Engineer: A lysine on a target loop sits between both chains of our starting antibody Fv. The target is a YhbY family RNA-binding protein from Lacticaseibacillus rhamnosus.

Target: MLTGKQKRYLRSLAMTTKPLIQVGKNGLGDAFVAGVKDAIETRELVKISLLPTADDTPQEVADTLQAAIAGLEVAQIIGRTVIVYKQAEKSEHRRISLEVNAR

Starting Fv: VH: QVQLQQPGAELVKPGASVKVSCKASGYKDTDYTYYWVKQRPGQGLEWIGRIRPSRGKTNYNQKFKGKATLTVDKSSSTAYMQLSSLTSEDSAVYYCAIFVFIGTPQEDYWGQGTSVTVSS VL: DIVMTQSQKFMSTSVGDRVSVTCKASQNIEYAVAWYQQKPGQSPKALIYSAENRQSGVPDRFTGSGSGTDFTLTISNVQSEDLAEYFCQQDYSDPETFGAGTKLELK

The predicted pose of the binder on its target:
């Protein structure tokens, strides 16, 4: 569980992070989950944007990822954007999590 | 790798109906949205609609409402588009497509198209 | 419905050139533009999503730009395999709509 202080840190980083993943035409099935899992392992913080025509809501995206990816936490949902965080499994990939854990 | 298989051609009479299939094979996934696109010879592309089996929801371009009916048989991973009350204006190539996120960036998969010819 | 206008139906170019295909939306659509390539007898293939992001496997000589109403697909160092028809598409509001296309031809 992220603390309020940890979430504020992650949100400040997300302000300058480009959206990596777009949801709208793709489904939220096993391929989507696997893609997010791979991306978040090397980045630890991922910004996901939804197309205006997307059939999913930001909350549905967040719920899907939290249910499917152990240790994934939602740092923010704002507008059509979902920001997710997960400490990398491999220690050589841990960068943002080192700062988060220090708070 | 996903592949979408469509029949190559359908020859039909005016006033009849045709049902075009789009069978997804290869990589299994629990959630696809199937998009359908019309292209007449020498013309651009028109969205017909999309159907998402996991949500039981279908979104139509209003222009094609009443003309096209989209369904999915999830047990066979096959999407269908039925065109009714066919006229010469319905003669076109029809594509199905899906869009998949498998890491970054996105990928798109298209059927090879079904040429529907409406002739007397 | 949002109208996507590609004002040039044909563009002539040579291998190695830089060419820009333009597309204008009838209203502000933010970044919600995709670009597609279609070669004769083939299915469309997506090149660009969200105005600037390349699809998987698309060479970096293809660059998307623009926001709001004015969008551009730029092809640098044109290759013979790039001779095709190019369509813009908005996915801002249903129904999703395409431009009429721009055919890229050799001089």
């Amino acid at each position: 569980m992220l603390t309020g202080k940890q979430k504020r840190y992650l949100r400040s980083l997300a302000m300058t992070t480009k959206p990596l993943i777009q949801v709208g035409k793709n489904g939220l099935g096993d391929a989507f989950v696997a893609g997010v899992k791979d991306a978040i392992e090397t980045r630890e913080l991922v910004k996901i944007s939804l197309l205006p025509t997307a059939d999913d809501t930001p909350q549905e995206v967040a719920d899907t990822l939290q249910a499917a990816i152990a240790g994934l936490e939602v740092a923010q949902i704002i507008g059509r954007t979902v920001i997710v965080y997960k400490q990398a499994e491999k220690s050589e990939h841990r960068r943002i999590s080192l700062e988060v854990n220090a708070r | 790798q996903v592949q979408l298989q469509q029949p190559g051609a359908e020859l039909v009479k005016p006033g009849a109906s045709v049902k075009v299939s789009c069978k997804a094979s290869g990589y299994k996934d629990t959630d696809y949205t199937y998009y359908w696109v019309k292209q007449r010879p020498g013309q651009g592309l028109e969205w017909i609609g999309r159907i998402r089996p996991s949500r039981g929801k279908t979104n139509y371009n209003q222009k094609f409402k009443g003309k096209a009916t989209l369904t999915v048989d999830k047990s066979s991973s096959t999407a269908y588009m039925q065109l009714s009350s066919l006229t010469s204006e319905d003669s076109a190539v029809y594509y199905c497509a899906i869009f998949v996120f498998i890491g970054t960036p996105q990928e798109d998969y298209w059927g090879q198209g079904t040429s529907v010819t409406v002739s007397s | 419905d949002i109208v996507m206008t590609q004002s040039q139906k044909f563009m002539s170019t040579s291998v190695g050139d830089r060419v820009s295909v333009t597309c204008k939306a009838s209203q502000n659509i933010e970044y919600a533009v995709a670009w597609y390539q279609q070669k004769p007898g083939q299915s469309p293939k997506a090149l660009i999503y969200s105005a600037e992001n390349r699809q998987s496997g698309v060479p970096d000589r293809f660059t998307g730009s623009g926001s709001g109403t004015d969008f551009t697909l730029t092809i640098s160092n044109v290759q013979s395999e790039d001779l095709a028809e190019y369509f813009c598409q908005q996915d801002y509001s249903d129904p999703e709509t395409f431009g009429a296309g721009t055919k890229l031809e050799l001089k």

How should I read the results?

Analyst: Structures and binding effects alike are computed, with no experimental test. H: and L: mark heavy and light chains, each numbered sequentially; unprefixed residues are the target's.

Engineer: The first step is L:E30R with L:D91E. L:Glu30 salt-bridges Arg80; L:Asp91 contacts Leu51 and Thr53.

Analyst: A large predicted loss, with no reliable pose. Placing arginine opposite Arg80 probably turns attraction into repulsion.

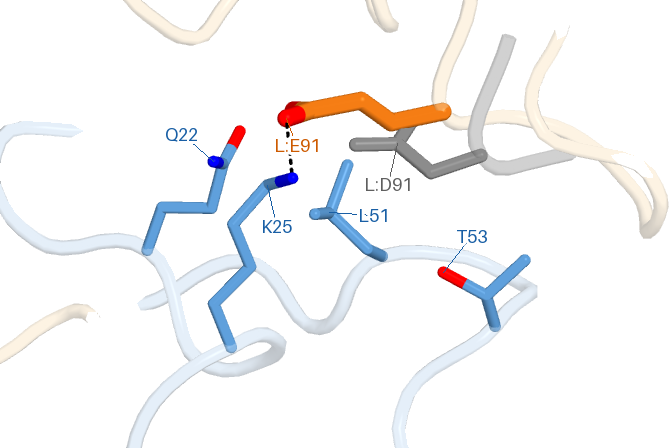
L:D91E near Lys25, Leu51 and Thr53, with the old side chain gray, the new orange and target residues blue. The close-ups each come from a single predicted structure, whose polar contacts are dashed; the text goes by what most predictions agree on, which may be fewer bonds.

Engineer: What about H:Y32I with L:Y31G? Neither CDR1 tyrosine holds a steady contact.

Analyst: The pair is predicted to be beneficial and becomes the current lead. Neither replacement engages the target, and H:Arg55 loses Glu60, so contacts don't explain it.

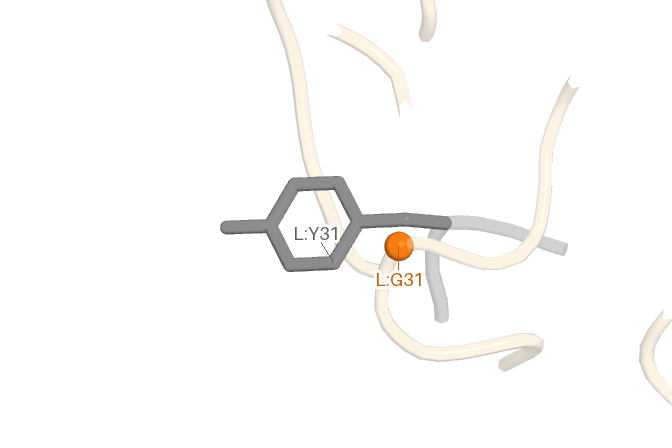
L:Y31G, with no target residue close enough to draw.

Engineer: And H:D29R with H:D31E? H:Asp29 hydrogen-bonds the backbone of Asp30 and Ala31, despite Asp30's like charge; H:Asp31 bonds to Leu28's backbone.

Analyst: Predicted binding is much weaker, and the pose uncertain. Short carboxylates may suit this backbone, where a helix begins, better than longer side chains.

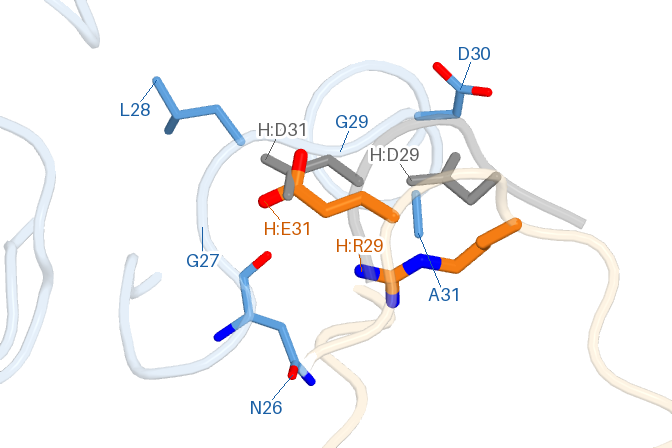
H:D29R and H:D31E beside Leu28, Asp30 and Ala31.

Engineer: H:R50L with H:F101Y? H:Arg50 holds Thr53 and Asp55; H:Phe101, in CDR-H3, rests against Ile21, Asn26 and Phe32.

Analyst: Strongly deleterious in the prediction, with no dependable pose. Leucine cannot form the salt bridge, and tyrosine's hydroxyl may fit poorly among hydrophobic neighbors.

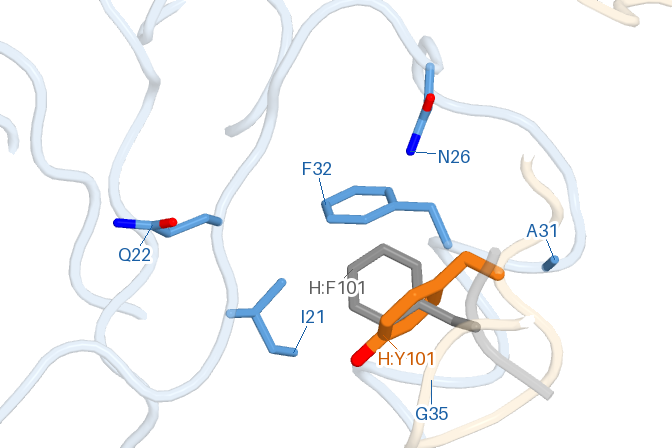
H:F101Y near Ile21, Asn26 and Phe32.

Engineer: H:T104I with L:D91E? H:Thr104 has no stable contact; L:Asp91 now salt-bridges Lys25 besides touching Leu51 and Thr53.

Analyst: A predicted gain, and both edits join the current lead. H:Ile104 settles against Leu20, Ile21 and Gly35, while L:Glu91 keeps its contacts and also packs against Lys25. Added hydrophobic burial plausibly helps, and this points further toward L:E30R as the first step's problem.

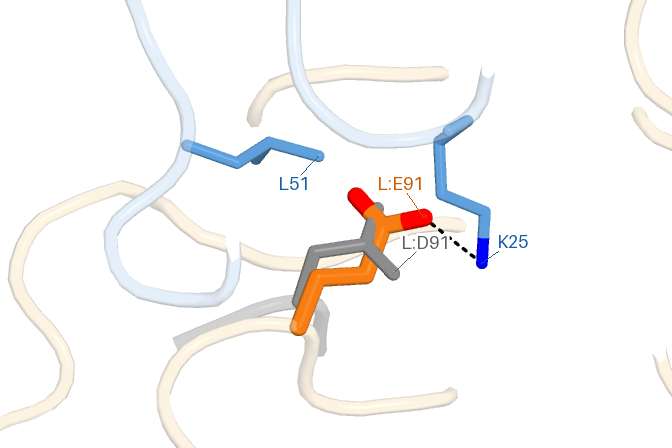
L:D91E beside Lys25 and Leu51.

Engineer: H:D29F, H:V100A and H:E107V? Of these, only H:Asp29 holds the target, around the helix start.

Analyst: Predicted binding falls sharply. H:Phe29 and H:Val107 make no lasting contact, and H:Ala100 grazes Asn26. Losing the aspartate's hydrogen bonds is one likely cost.

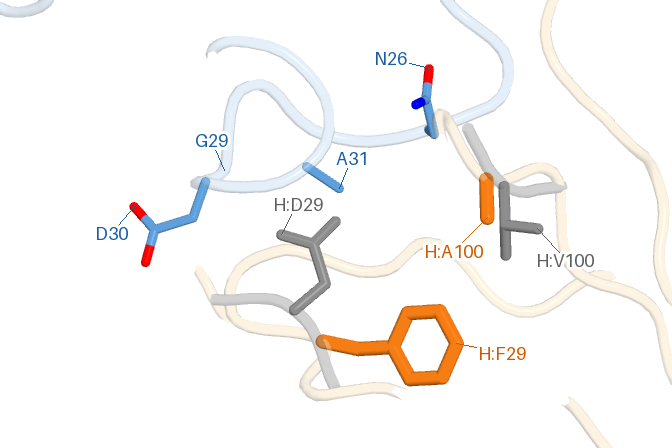
H:D29F and H:V100A with Asn26, Asp30 and Ala31.

Engineer: H:R55K, H:F99A and H:I102E? H:Arg55 pairs with Asp56 and Glu60, H:Phe99 leans on Lys25, and H:Ile102 has no steady partner.

Analyst: Predicted binding is stronger, so all three enter the current lead. H:Lys55 keeps both salt bridges and packs against Asp55 and Asp56; H:Glu102 brushes Ala31. H:Ala99 still touches Lys25, which H:Thr33 and H:Arg50 now reach. Removing the ring may let them close in, though no edit is isolated.

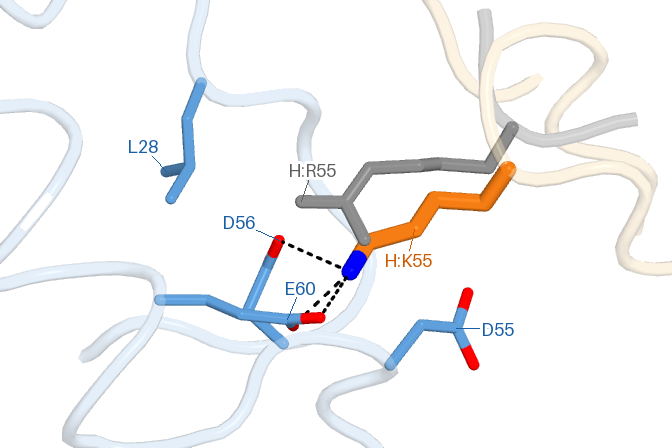
H:R55K with Asp55, Asp56 and Glu60.

Engineer: H:F101G with L:S93Y? H:Phe101 lies against Ile21, Asn26, Leu28 and Phe32; L:Ser93 skims Pro52 and Thr53.

Analyst: The predicted loss is large. L:Tyr93 meets Pro52, but H:Gly101 offers only a backbone bond to Asn26, and H:Ile104 loses Gly35 and Val36. Emptying the hydrophobic patch probably dominates.

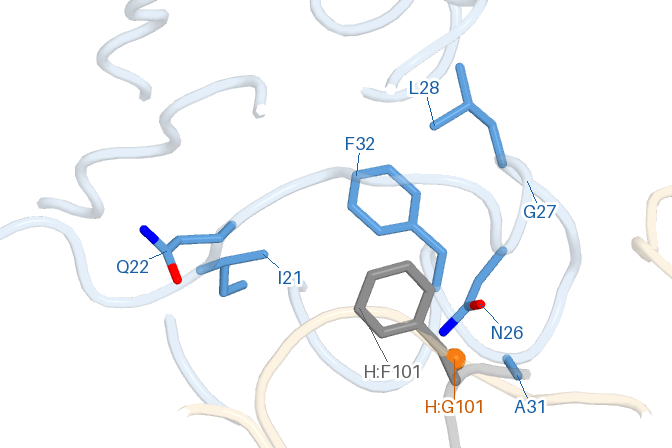
H:F101G with Ile21, Asn26, Leu28 and Phe32.

Engineer: H:N59T with H:F101V? H:Asn59 only grazes Asp55, while H:Phe101 covers that patch.

Analyst: Predicted binding is far weaker. H:Thr59 finds no partner and H:Val101 scarcely reaches Ala31. Valine seems too small to replace the ring.

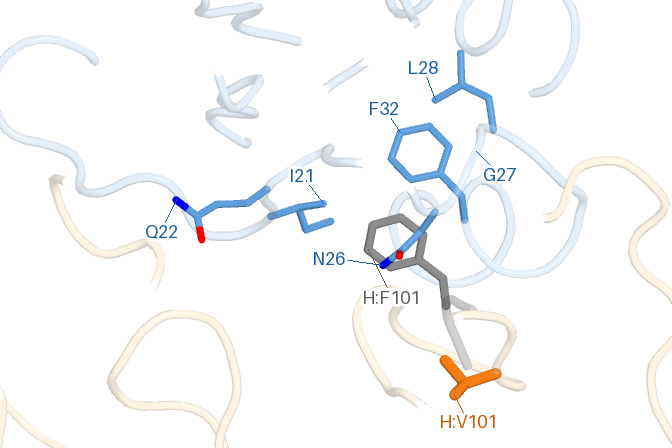
H:F101V with Ile21, Leu28 and Phe32.

Engineer: H:V100A with L:G31A? H:Val100's backbone bonds to Asn26; L:Gly31 lightly touches Gln22.

Analyst: This is predicted to be strongly deleterious. Both contacts fade, and H:Asp29 loses its backbone bonds. Valine may brace CDR-H3 and the neighboring loop, though the light-chain edit could contribute.

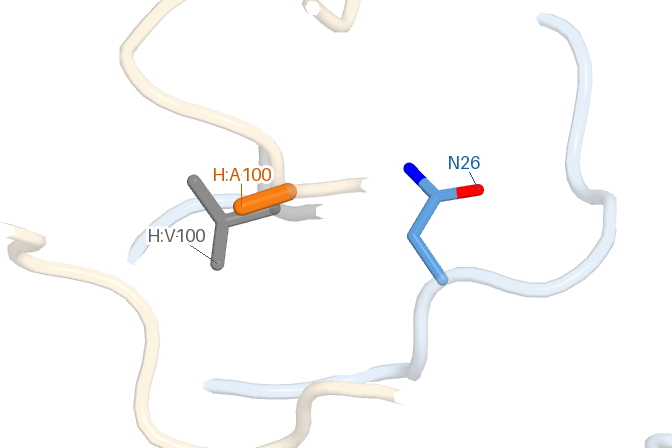
H:V100A beside Asn26.

Engineer: H:K55R with H:A99N? H:Lys55 contacts Asp55, Asp56 and Glu60; H:Ala99 touches Lys25.

Analyst: A large predicted loss. H:Arg55 retains the salt bridges but not the packing. H:Asn99 touches Lys25 while H:Thr33 and H:Arg50 lose it, suggesting crowding.

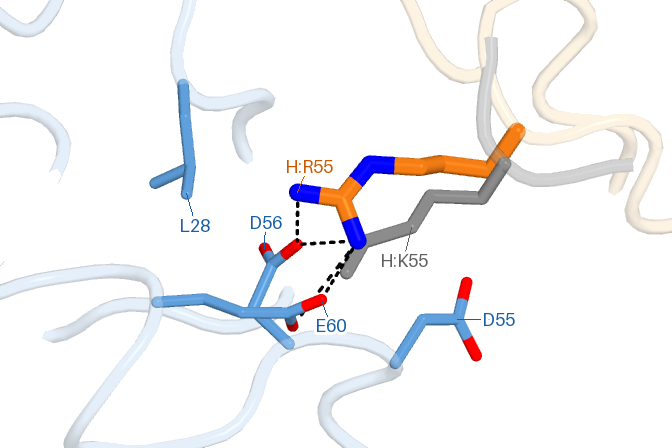
H:K55R with Asp55, Asp56 and Glu60.

Engineer: H:R50P with L:S50T? H:Arg50 engages Lys25, Thr53 and Asp55; L:Ser50 just reaches Gln22.

Analyst: Predicted binding is weaker. H:Pro50 keeps only Lys25 packing, and H:Asp31 loses its hold on Gly27 and Leu28. L:Thr50's closer contact with Gln22 apparently cannot offset the missing polar bonds.

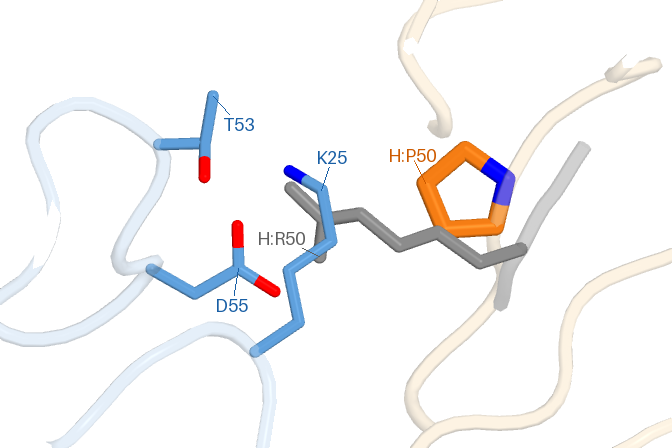
H:R50P with Lys25, Thr53 and Asp55.

Engineer: H:D29F, H:D31S and L:E30R? The aspartates bond to the backbone between Leu28 and Ala31; L:Glu30 pairs with Arg80.

Analyst: Strongly deleterious, by prediction, and no convincing pose emerges. Three interacting carboxylates disappear together, so their shares can't be separated.

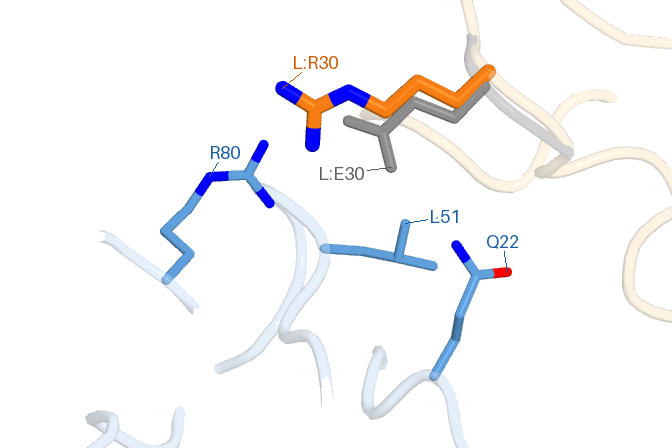
L:E30R near Gln22, Leu51 and Arg80, with the variant laid onto the earlier design's pose.

Engineer: H:D31E, H:F101I and L:E30Y? The originals hold Leu28's backbone, the Phe32 patch and Arg80, respectively.

Analyst: Another large predicted loss, again without a settled pose. Altered carboxylate reach, a missing ring and a lost salt bridge could each matter.

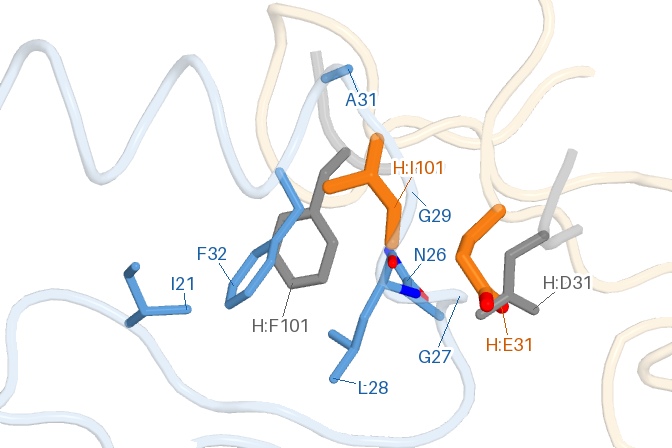
H:F101I and H:D31E near Ile21, Leu28 and Phe32, with the variant laid onto the earlier design's pose.

Engineer: L:S50L, L:Y92L and L:E96N? L:Ser50 grazes Gln22, L:Tyr92 contacts Leu51, Pro52 and Thr53, and L:Glu96 binds Lys25 and Thr53.

Analyst: Predicted binding drops steeply. L:Leu50 reaches Pro19, Gln22 and Ser49, but L:Leu92 keeps only Pro52 and L:Asn96 disengages. CDR-L3's lost grip probably outweighs the new packing.

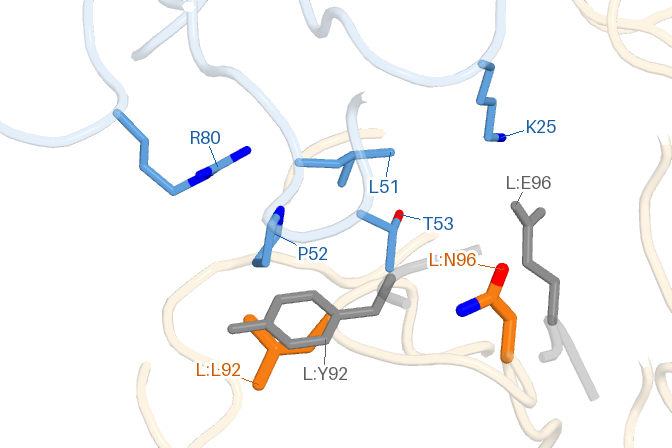
L:Y92L and L:E96N with Lys25, Leu51, Pro52 and Thr53.

Engineer: H:A99S with H:V100A? The old residues touch Lys25 and Asn26, respectively.

Analyst: The predicted loss is large. H:Ser99 hydrogen-bonds Asn26, but H:Ala100 loses contact and H:Asp29 lets go again, consistent with valine bracing the loops.

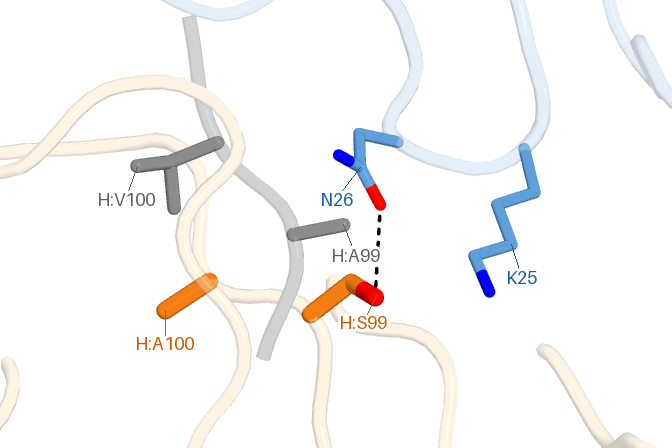
H:A99S and H:V100A beside Lys25 and Asn26.

Engineer: And H:A99N with H:V100A, at those same contacts?

Analyst: Predicted binding is much weaker. H:Asn99 shifts to Asn26, H:Ala100 disengages, H:Phe101 loses Ile21 and H:Asp29 loses its bond to Asp30. The loops seem to shift.

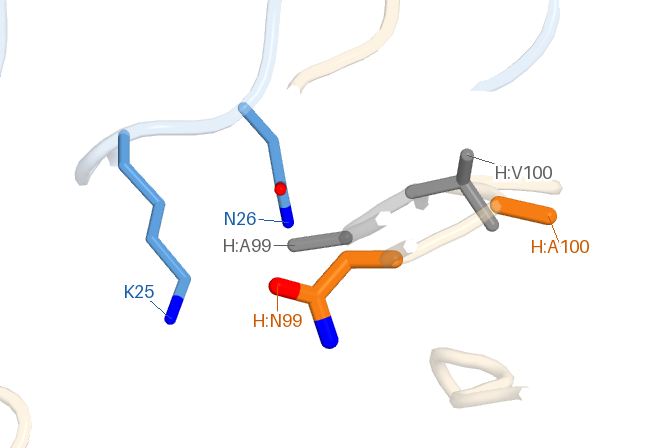
H:A99N and H:V100A beside Lys25 and Asn26.

Engineer: H:D29F with H:V100A? H:Asp29 holds the helix start, and H:Val100 holds Asn26.

Analyst: This is predicted to be strongly deleterious. H:Phe29 has no steady contact, H:Ala100 merely brushes Asn26, and H:Asp31 loses Gly27 and Leu28. CDR-H1 appears to lose its anchoring.

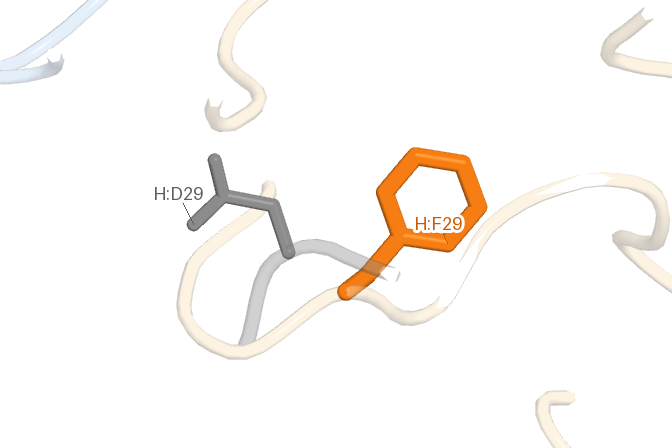
H:D29F, with the old binder laid onto the new pose and no target residue close enough to draw.

Engineer: Which design comes out best?

Analyst: The current lead, carrying H:Y32I, H:R55K, H:F99A, H:I102E, H:T104I, L:Y31G and L:D91E. Its modeled interface is confident, and predicted binding is far stronger than at the start.

Its sequence: VH: QVQLQQPGAELVKPGASVKVSCKASGYKDTDITYYWVKQRPGQGLEWIGRIRPSKGKTNYNQKFKGKATLTVDKSSSTAYMQLSSLTSEDSAVYYCAIAVFEGIPQEDYWGQGTSVTVSS VL: DIVMTQSQKFMSTSVGDRVSVTCKASQNIEGAVAWYQQKPGQSPKALIYSAENRQSGVPDRFTGSGSGTDFTLTISNVQSEDLAEYFCQQEYSDPETFGAGTKLELK

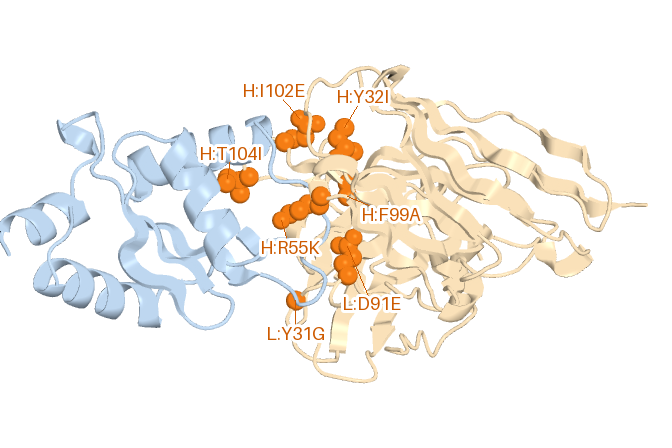
The final complex, target pale blue and binder pale orange, with side chains that differ from the start as orange spheres.

Engineer: What does this target want from a binder?

Analyst: The predictions favor acids at L:91 and L:96 around Lys25, with a small alanine at H:99. They favor phenylalanine at H:101 against Ile21, Leu28 and Phe32, isoleucine at H:104 between Leu20 and the helix, and valine at H:100. Aspartates at H:29 and H:31 suit the backbone from Leu28 to Ala31, and L:Tyr92 covers Leu51 and Pro52. Charges should be complementary: H:Arg50, H:Arg52 and H:Lys55 toward Asp55, Asp56 and Glu60, and L:Glu30 toward Arg80.

Since edits always come in combination, individual effects remain inferences. Still, the predictions disfavor reversing or removing those charges, replacing the H:101 ring, shrinking H:Val100, or putting polar residues at H:99.